The starting design is a 124-residue nanobody directed at acylphosphatase from Denitrovibrio.

Target sequence: MNRLHAVVYGRVQGVGYRAVVQKRAATLGVCGYVRNMPDGTVEIVAEGTEQVLIDLIDIANEGSGWCSVEKIDVAYSAAEGNLEDFSIAY

Starting nanobody: QVQLVESGGGLVQAGGSLRLSCAASGRTDSLYYMGWFRQAPGKEREFVAAINVRRDITYYADSVKGRFTISRDNAKNTVYLQMNSLKPEDTAVYYCAAGEAKKGFATTESYDYWGQGTQVTVSS

The predicted pose of the binder on its target:
Amino acid sequence: MNRLHAVVYGRVQGVGYRAVVQKRAATLGVCGYVRNMPDGTVEIVAEGTEQVLIDLIDIANEGSGWCSVEKIDVAYSAAEGNLEDFSIAY
Amino acid sequence: QVQLVESGGGLVQAGGSLRLSCAASGRTDSLYYMGWFRQAPGKEREFVAAINVRRDITYYADSVKGRFTISRDNAKNTVYLQMNSLKPEDTAVYYCAAGEAKKGFATTESYDYWGQGTQVTVSS
């Protein structure tokens, strides 16, 4: 089990991005959250197997038609085991 | 079928910077991940950073996030590791790695091709 902390850059706030990510992430069974950051980026924190986390990042990079993802930077580490079902955080 | 050549290692004082390069040649069109691992004497080879060469997504071990930056020059099939704020604990042989399939990025088993390694030594 692994943990990722991703920062998503682009036109990703105010365009429904978090809702799309949360909805699609729910089908993966991953724990964690997605939230808007004050600097205009979106934060994703998640725990799962490496393959599930790769799939989550693919979802995050795809976004939706109203979003424009420019870059994703990911910090990758061992799971801490303290995350709940994937949700939007504030 | 892919050859990787690292360069840019050396001796540097703590707090300093180095930039490593990894040039890929051969059948590079099948590559999915390229990355860096490091190995200190008596330790296992550990993940440092990777880039998804098809989607420009970057991954970092937590211990180097914010200090190291992986980047890519598509025109030359070259990946770079910019290492800032170096610490003595960063002393290791750094290996470039490349993998063809979506097999993961964080373990040595995910990669099909490896360079010879370049020594980085950080003195206090």
């Amino acid at each position: 089990m692994n943990r990722l902390h991703a920062v998503v850059y682009g036109r990703v706030q105010g365009v429904g991005y978090r809702a799309v990510v949360q909805k699609r992430a729910a089908t993966l069974g991953v724990c964690g959250y997605v939230r808007n950051m004050p600097d205009g980026t979106v934060e994703i924190v998640a725990e799962g197997t490496e393959q599930v986390l790769i799939d989550l990042i693919d979802i995050a990079n795809e976004g939706s038609g109203w979003c424009s993802v420019e870059k994703i930077d990911v910090a990758y580490s061992a799971a801490e085991g303290n995350l709940e079902d994937f949700s939007i955080a504030y | 079928q892919v050859q990787l050549v690292e360069s840019g290692g050396g001796l540097v004082q703590a707090g300093g910077s180095l930039r490593l390069s990894c040039a890929a040649s051969g059948r590079t069109d099948s590559l999915y991940y390229m990355g860096w691992f490091r190995q200190a004497p008596g330790k296992e080879r550990e993940f440092v950073a990777a880039i998804n060469v098809r989607r420009d997504i970057t991954y970092y071990a937590d211990s180097v996030k914010g200090r190291f930056t992986i980047s890519r020059d598509n025109a030359k099939n070259t990946v770079y590791l910019q290492m800032n704020s170096l610490k003595p604990e960063d002393t290791a042989v750094y290996y470039c790695a490349a993998g063809e399939a979506k097999k993961g990025f964080a373990t040595t088993e995910s990669y099909d091709y490896w360079g010879q390694g370049t020594q980085v030594t950080v003195s206090s």

Residues are numbered sequentially along each chain, without an antibody numbering scheme. The nanobody's CDR2 and adjoining framework run alongside a target strand: binder T58, Y60 and D62 form backbone hydrogen bonds with target I72, V74 and Y76. CDR3 reaches a neighboring helix, where binder K102 forms salt bridges with target D55 and D58, and binder F105 rests against target I54 and the strand's Y76.

All structures and outcomes here are a model's predictions, not laboratory measurements. Each trial mutates the baseline, the best design so far.

## Trial 1: K102→R and S110→E

In CDR3, K102 lies against target I54 and pairs with target D55 and D58, while S110 has no steady contact. The variant is predicted to bind far worse and is dropped. The model cannot place it reliably. Arginine keeps the charge but may fit less well than lysine, though the added glutamate could also be responsible.

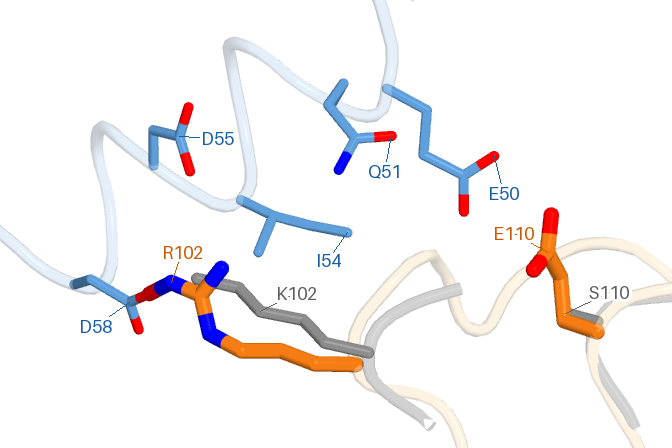
K102→R and S110→E are shown with target E50, I54, D55 and D58, with old side chains gray, new ones orange and target residues blue. In every panel, a dashed line is a polar contact in that particular model; the description keeps to bonds found in a majority of the models.

## Trial 2: M34→V and T58→R

M34 in CDR1 makes no lasting contact. T58 in CDR2 pairs with the target strand and also hydrogen-bonds to target D73. This combination outperforms in silico and becomes the baseline. R58 keeps the backbone bonds to target I72 and V74 but sits near the like-charged target K71, and V34 stays off the interface. These contacts do not explain the gain.

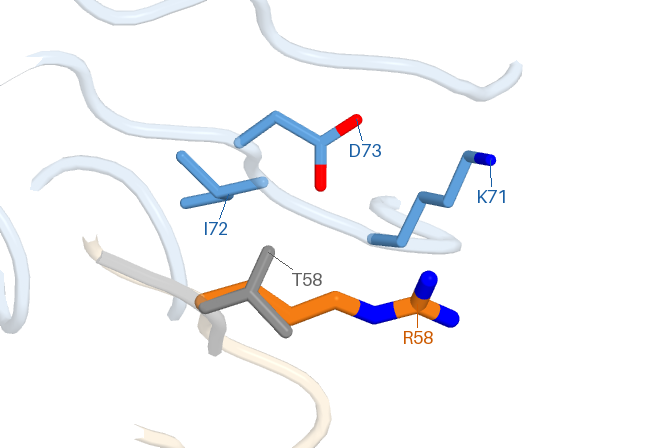
T58→R is shown with target K71, I72 and D73.

## Trial 3: D56→N, K103→G and A106→S

D56 in CDR2 leans on target K71 and bonds to the backbone of target I72. In CDR3, K103 has no steady partner, while A106 meets target Y76 and bonds through its backbone to target E50. The mutations are predicted to weaken binding, so the baseline stands.

Yet N56 adds a hydrogen bond to the target E70 backbone, S106 adds one to target E50, and binder R58 gains a salt bridge with target D73. G103 only grazes the helix. Glycine might loosen the loop, a cost that contacts would not reveal.

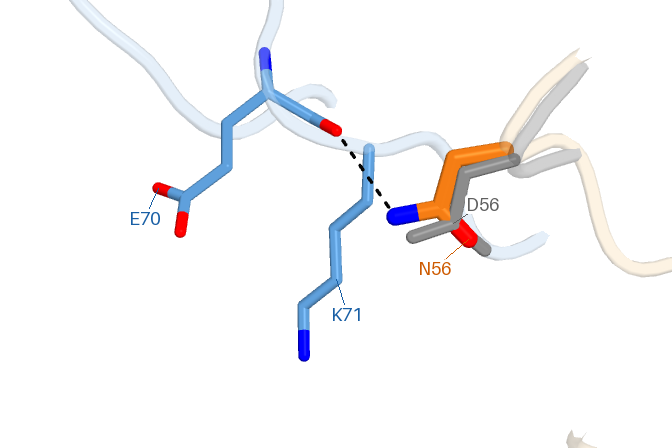
D56→N is shown with target E70 and K71.

## Trial 4: I57→F, F105→L and T107→V

Binder I57 in CDR2 nestles against target I57, N61 and I72. F105 covers target I54 and Y76, and T107 brushes target E50. By the model, this variant is far less likely to bind, and it is discarded without a dependable pose. The new residues are all hydrophobic, so shape may matter as much as oiliness here.

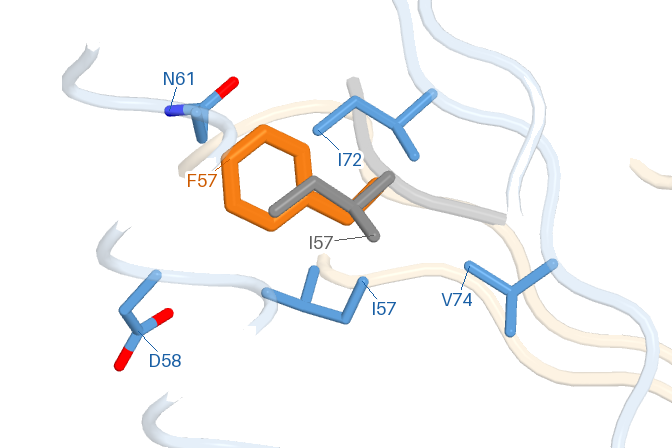
I57→F is shown with target I57, N61 and I72, with the variant laid onto the earlier design's pose.

## Trial 5: R55→H, G104→R and F105→K

R55 in CDR2 forms a salt bridge with target D58, G104 skims target E50 and I54, and F105 sits on target I54 and Y76. Predicted binding is much worse, and the baseline stays. No convincing complex emerges. A charged lysine on that nonpolar patch is a plausible culprit, although it is not tested alone.

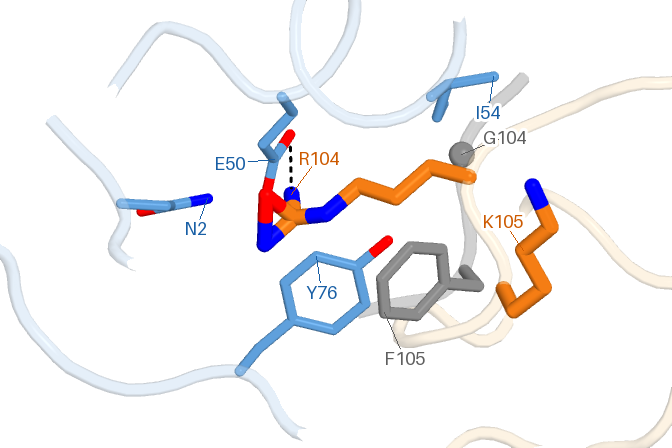
F105→K and G104→R are shown with target E50, I54 and Y76.

## Trial 6: D56→N, G104→R and A106→S

D56 again starts against target K71 and I72, G104 at the edge of target E50 and I54, and A106 on target E50 and Y76. The variant is predicted to bind better, and all three mutations carry forward.

The added bonds from N56, S106 and R58 seen in trial 3 return, and R104 lies against target E50, whose negative charge may suit it. The two trials differ only at positions 103 and 104, so keeping K103, gaining R104, or both account for the reversal.

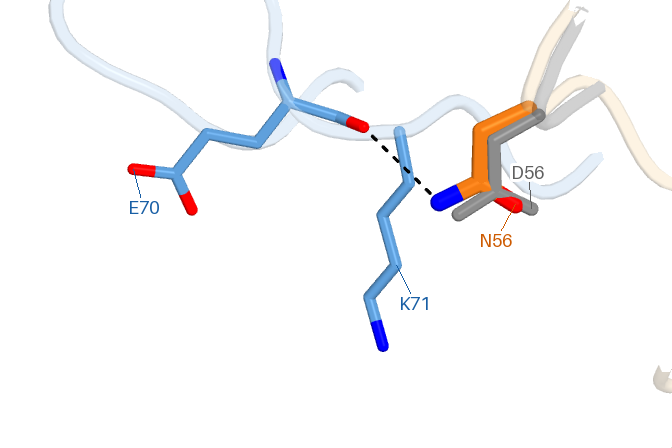
D56→N is shown beside target E70 and K71.

## Trial 7: I57→M, Y59→F and S106→P

Binder I57 touches target I57, N61 and I72, Y59 in CDR2 rests on target V74, and S106 hydrogen-bonds to target E50. This set underperforms badly in silico and is dropped, its placement uncertain. Proline has neither a backbone NH nor a hydroxyl to offer target E50, which could matter, as could either CDR2 mutation.

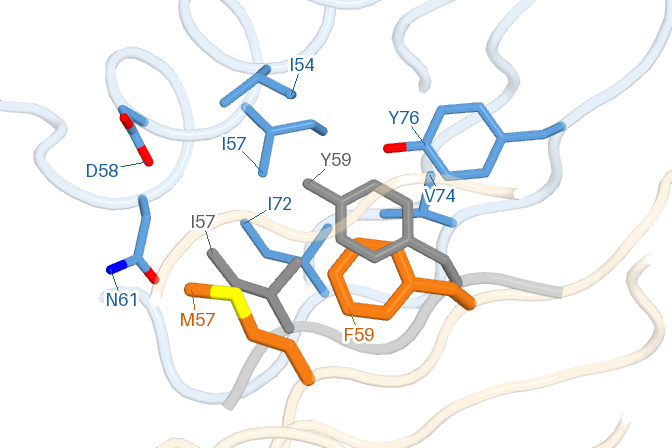
I57→M and Y59→F are shown with target I57, N61, I72 and V74.

## Trial 8: K103→L and F105→T

K103 lightly touches target E50, Q51 and I54, while F105 presses against target E50, I54 and Y76. The pair is predicted to weaken binding greatly and is not kept. L103 stays peripheral. T105 hydrogen-bonds to target E50 and Y76 but loses the ring's packing, and binder S106 slips off target Y76. Polar bonds seem a poor substitute for that nonpolar cover.

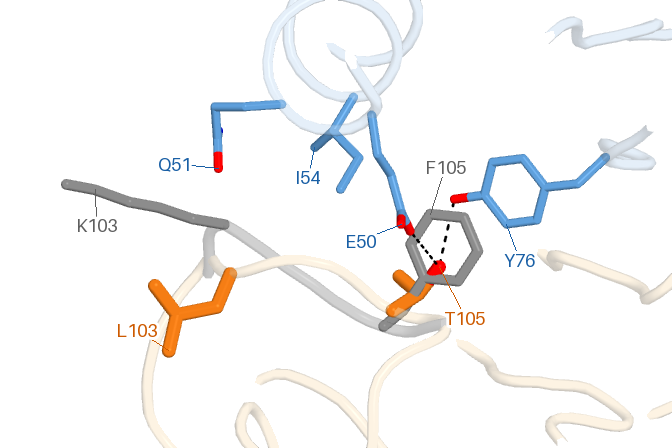
F105→T and K103→L are shown with target E50, Q51, I54 and Y76.

## Trial 9: R55→S and F105→I

R55 pairs with target D58, and F105 spans target E50, I54 and Y76. The model rates the variant far less likely to bind, leaving the baseline in place. S55 gives up the salt bridge and just reaches target N61. I105 still meets target I54 and Y76, but binder S106 loses that tyrosine. A branched side chain may fill this site less well than a flat ring.

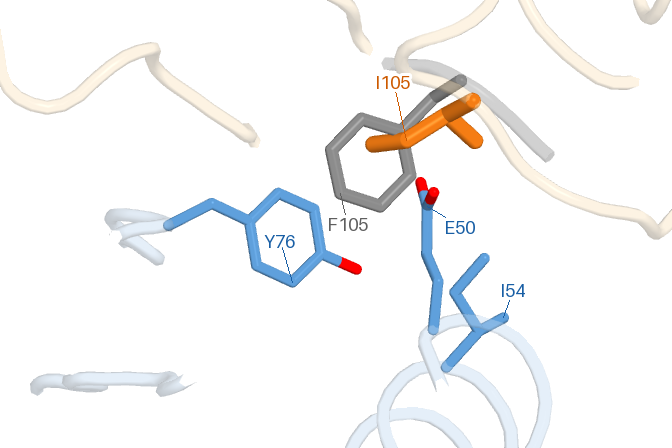
F105→I is shown with target E50, I54 and Y76.

## Trial 10: N56→D, R58→T and K102→R

N56 bonds to the target E70 backbone, R58 pairs with target D73, and K102 only grazes target I54 in this baseline. The variant is predicted to bind far worse and is set aside. The E70 bond disappears, T58 offers target D73 a hydrogen bond instead of a salt bridge, and R102 finds no stable partner. Undoing the CDR2 mutations may hurt, but K102→R also features in the poor result of trial 1.

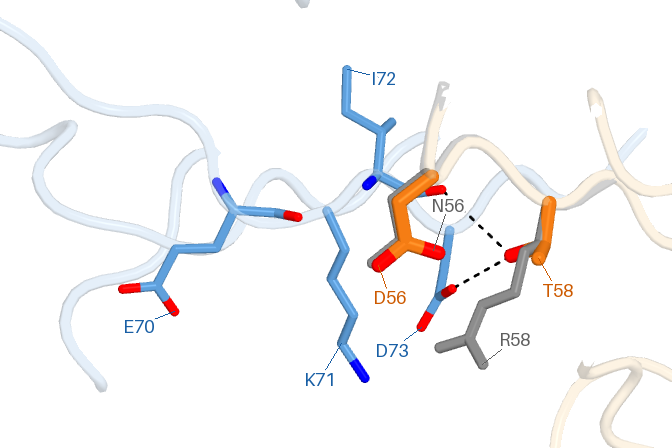
R58→T and N56→D are shown with target E70, K71, I72 and D73.

## Trial 11: Y59→Q and F105→I

Y59 lies on target V74, and F105 on target E50, I54 and Y76. In silico, the variant underperforms by a wide margin, so neither mutation stays. Its position on the target is unresolved. Losing both aromatic rings probably leaves the nonpolar surface poorly covered.

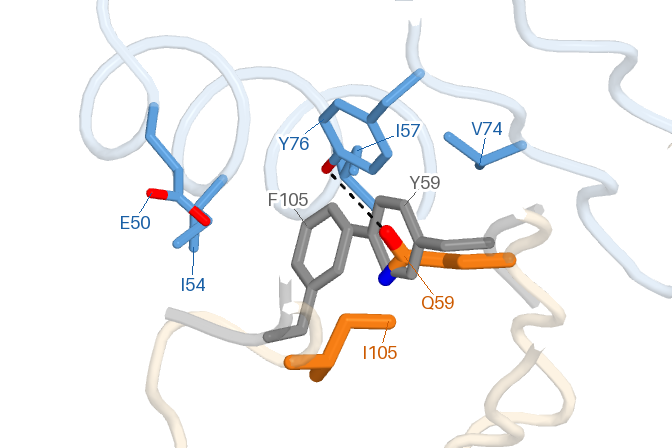
Y59→Q and F105→I are shown with target I54, V74 and Y76.

## Trial 12: N56→E, Y59→L and F105→K

N56 contacts target E70, K71 and I72, Y59 meets target V74, and F105 covers target I54 and Y76. These mutations are predicted to weaken binding sharply and are dropped. With no trustworthy structure, any attraction between E56 and target K71 is speculative. Once more, both rings are gone.

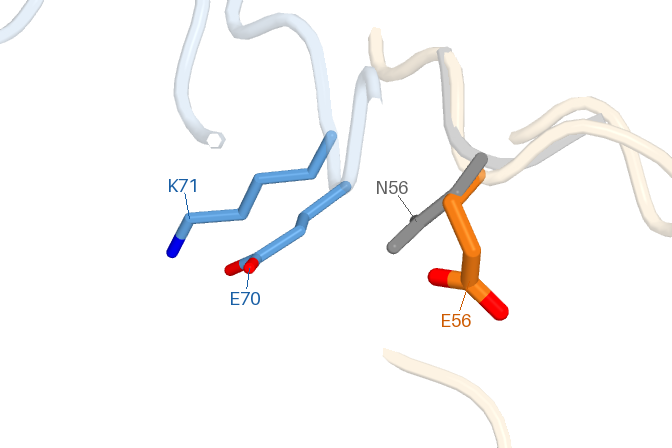
N56→E is shown with target E70 and K71.

## Trial 13: I57→L and S106→I

Binder I57 sits against target I57, N61 and I72, and S106 engages target E50 and Y76. By the model, binding becomes much less likely, and the baseline holds. The variant finds no settled pose. Leucine branches differently from isoleucine, and position 106 trades its hydroxyl for bulk, so either could spoil a close fit.

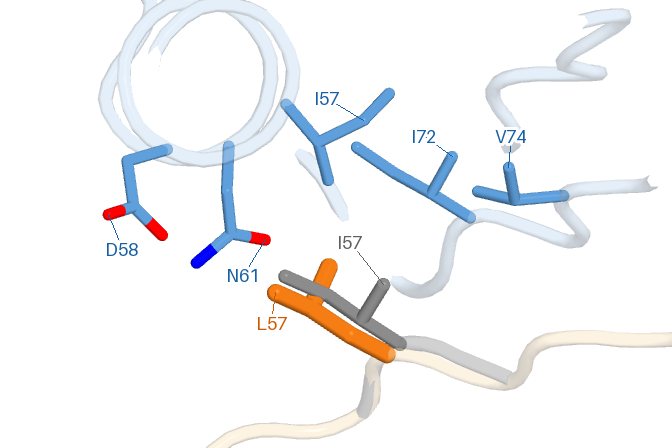
I57→L is shown with target I57, N61 and I72.

## Trial 14: R55→G, T108→P and S110→D

R55 holds its salt bridge to target D58, while T108 and S110 in CDR3 have no steady contacts. The trio is predicted to strengthen binding and becomes the baseline.

None of the new residues steadily touches the target, but CDR2 contacts shift. Binder N56 bonds to target N61 instead of E70, binder Y59 reaches target I57, and binder I57 leaves target I72. Glycine may let CDR2 settle, or proline may stiffen CDR3. The R55 salt bridge appears dispensable, which points suspicion at F105→I in trial 9.

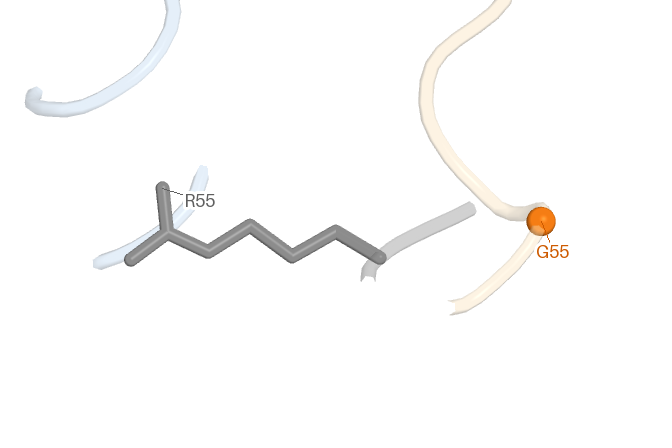
R55→G is shown with the old binder laid onto the new pose, with no target residue close enough to be drawn.

## Trial 15: Y32→G, R54→N and S106→T

Y32 in CDR1 brushes target D58, R54 in CDR2 skims target N61 and V69, and S106 engages target E50 and Y76. The variant underperforms in silico and is not adopted. G32 and N54 make no lasting contact. T106 keeps the E50 hydrogen bonds but leaves target Y76, and binder K102 loses target I54 and D55. The extra methyl may nudge CDR3, or the other mutations may remove loop support.

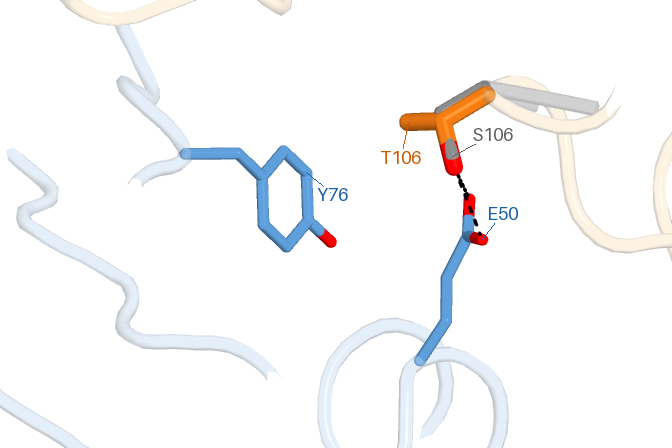
S106→T is shown with target E50 and Y76.

## Trial 16: Y59→F, F105→W and S106→G

Y59 touches target I57 and V74, F105 covers target I54 and Y76, and both F105 and S106 bond to target E50. The variant is predicted to bind much worse and is dropped. F59 keeps only target V74. W105 still meets target I54 and Y76, but the hydrogen bonds from positions 105 and 106 to target E50 vanish, as does binder K102's salt bridge to target D55. A larger ring beside a flexible glycine may unseat the loop.

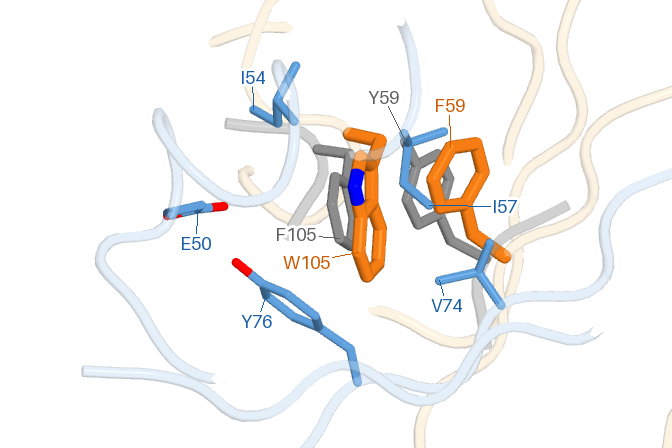
F105→W and Y59→F are shown with target E50, I54, I57, V74 and Y76.

## What this target wants

The best design comes from trial 14 and carries M34→V, R55→G, D56→N, T58→R, G104→R, A106→S, T108→P and S110→D. It is predicted to bind far better than the start, with a confidently modelled interface.

Final nanobody: QVQLVESGGGLVQAGGSLRLSCAASGRTDSLYYVGWFRQAPGKEREFVAAINVRGNIRYYADSVKGRFTISRDNAKNTVYLQMNSLKPEDTAVYYCAAGEAKKRFSTPEDYDYWGQGTQVTVSS

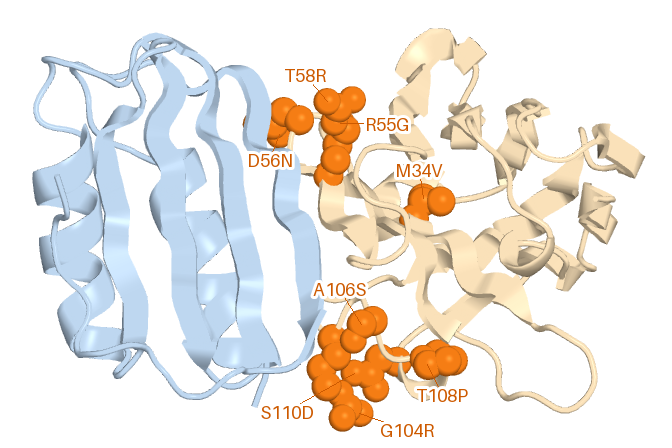
The final complex shows the target in pale blue and the binder in pale orange, with side chains that differ from the start as orange spheres.

The predictions favor a binder that pairs its backbone with target I72, V74 and Y76 through positions 56, 58, 60 and 62. Along that strand, they favor a neutral hydrogen-bonding N56 and a positive R58 within reach of target D73. For the nonpolar surface, they favor binder I57 against target I57, Y59 over target V74, and F105 across target I54 and Y76. The acidic helix suits binder K102 at target D55 and D58, and R104 and a small, hydroxyl-bearing S106 at target E50.

Since mutations always came in groups, these preferences are inferences. Every variant that replaces binder I57, Y59, K102 or F105 fares far worse in the model, even with similar side chains, so such swaps are best avoided, as are proline, glycine or added bulk at position 106. The predictions leave more room for change at binder positions 34, 55, 108 and 110, around a preserved core of contacts.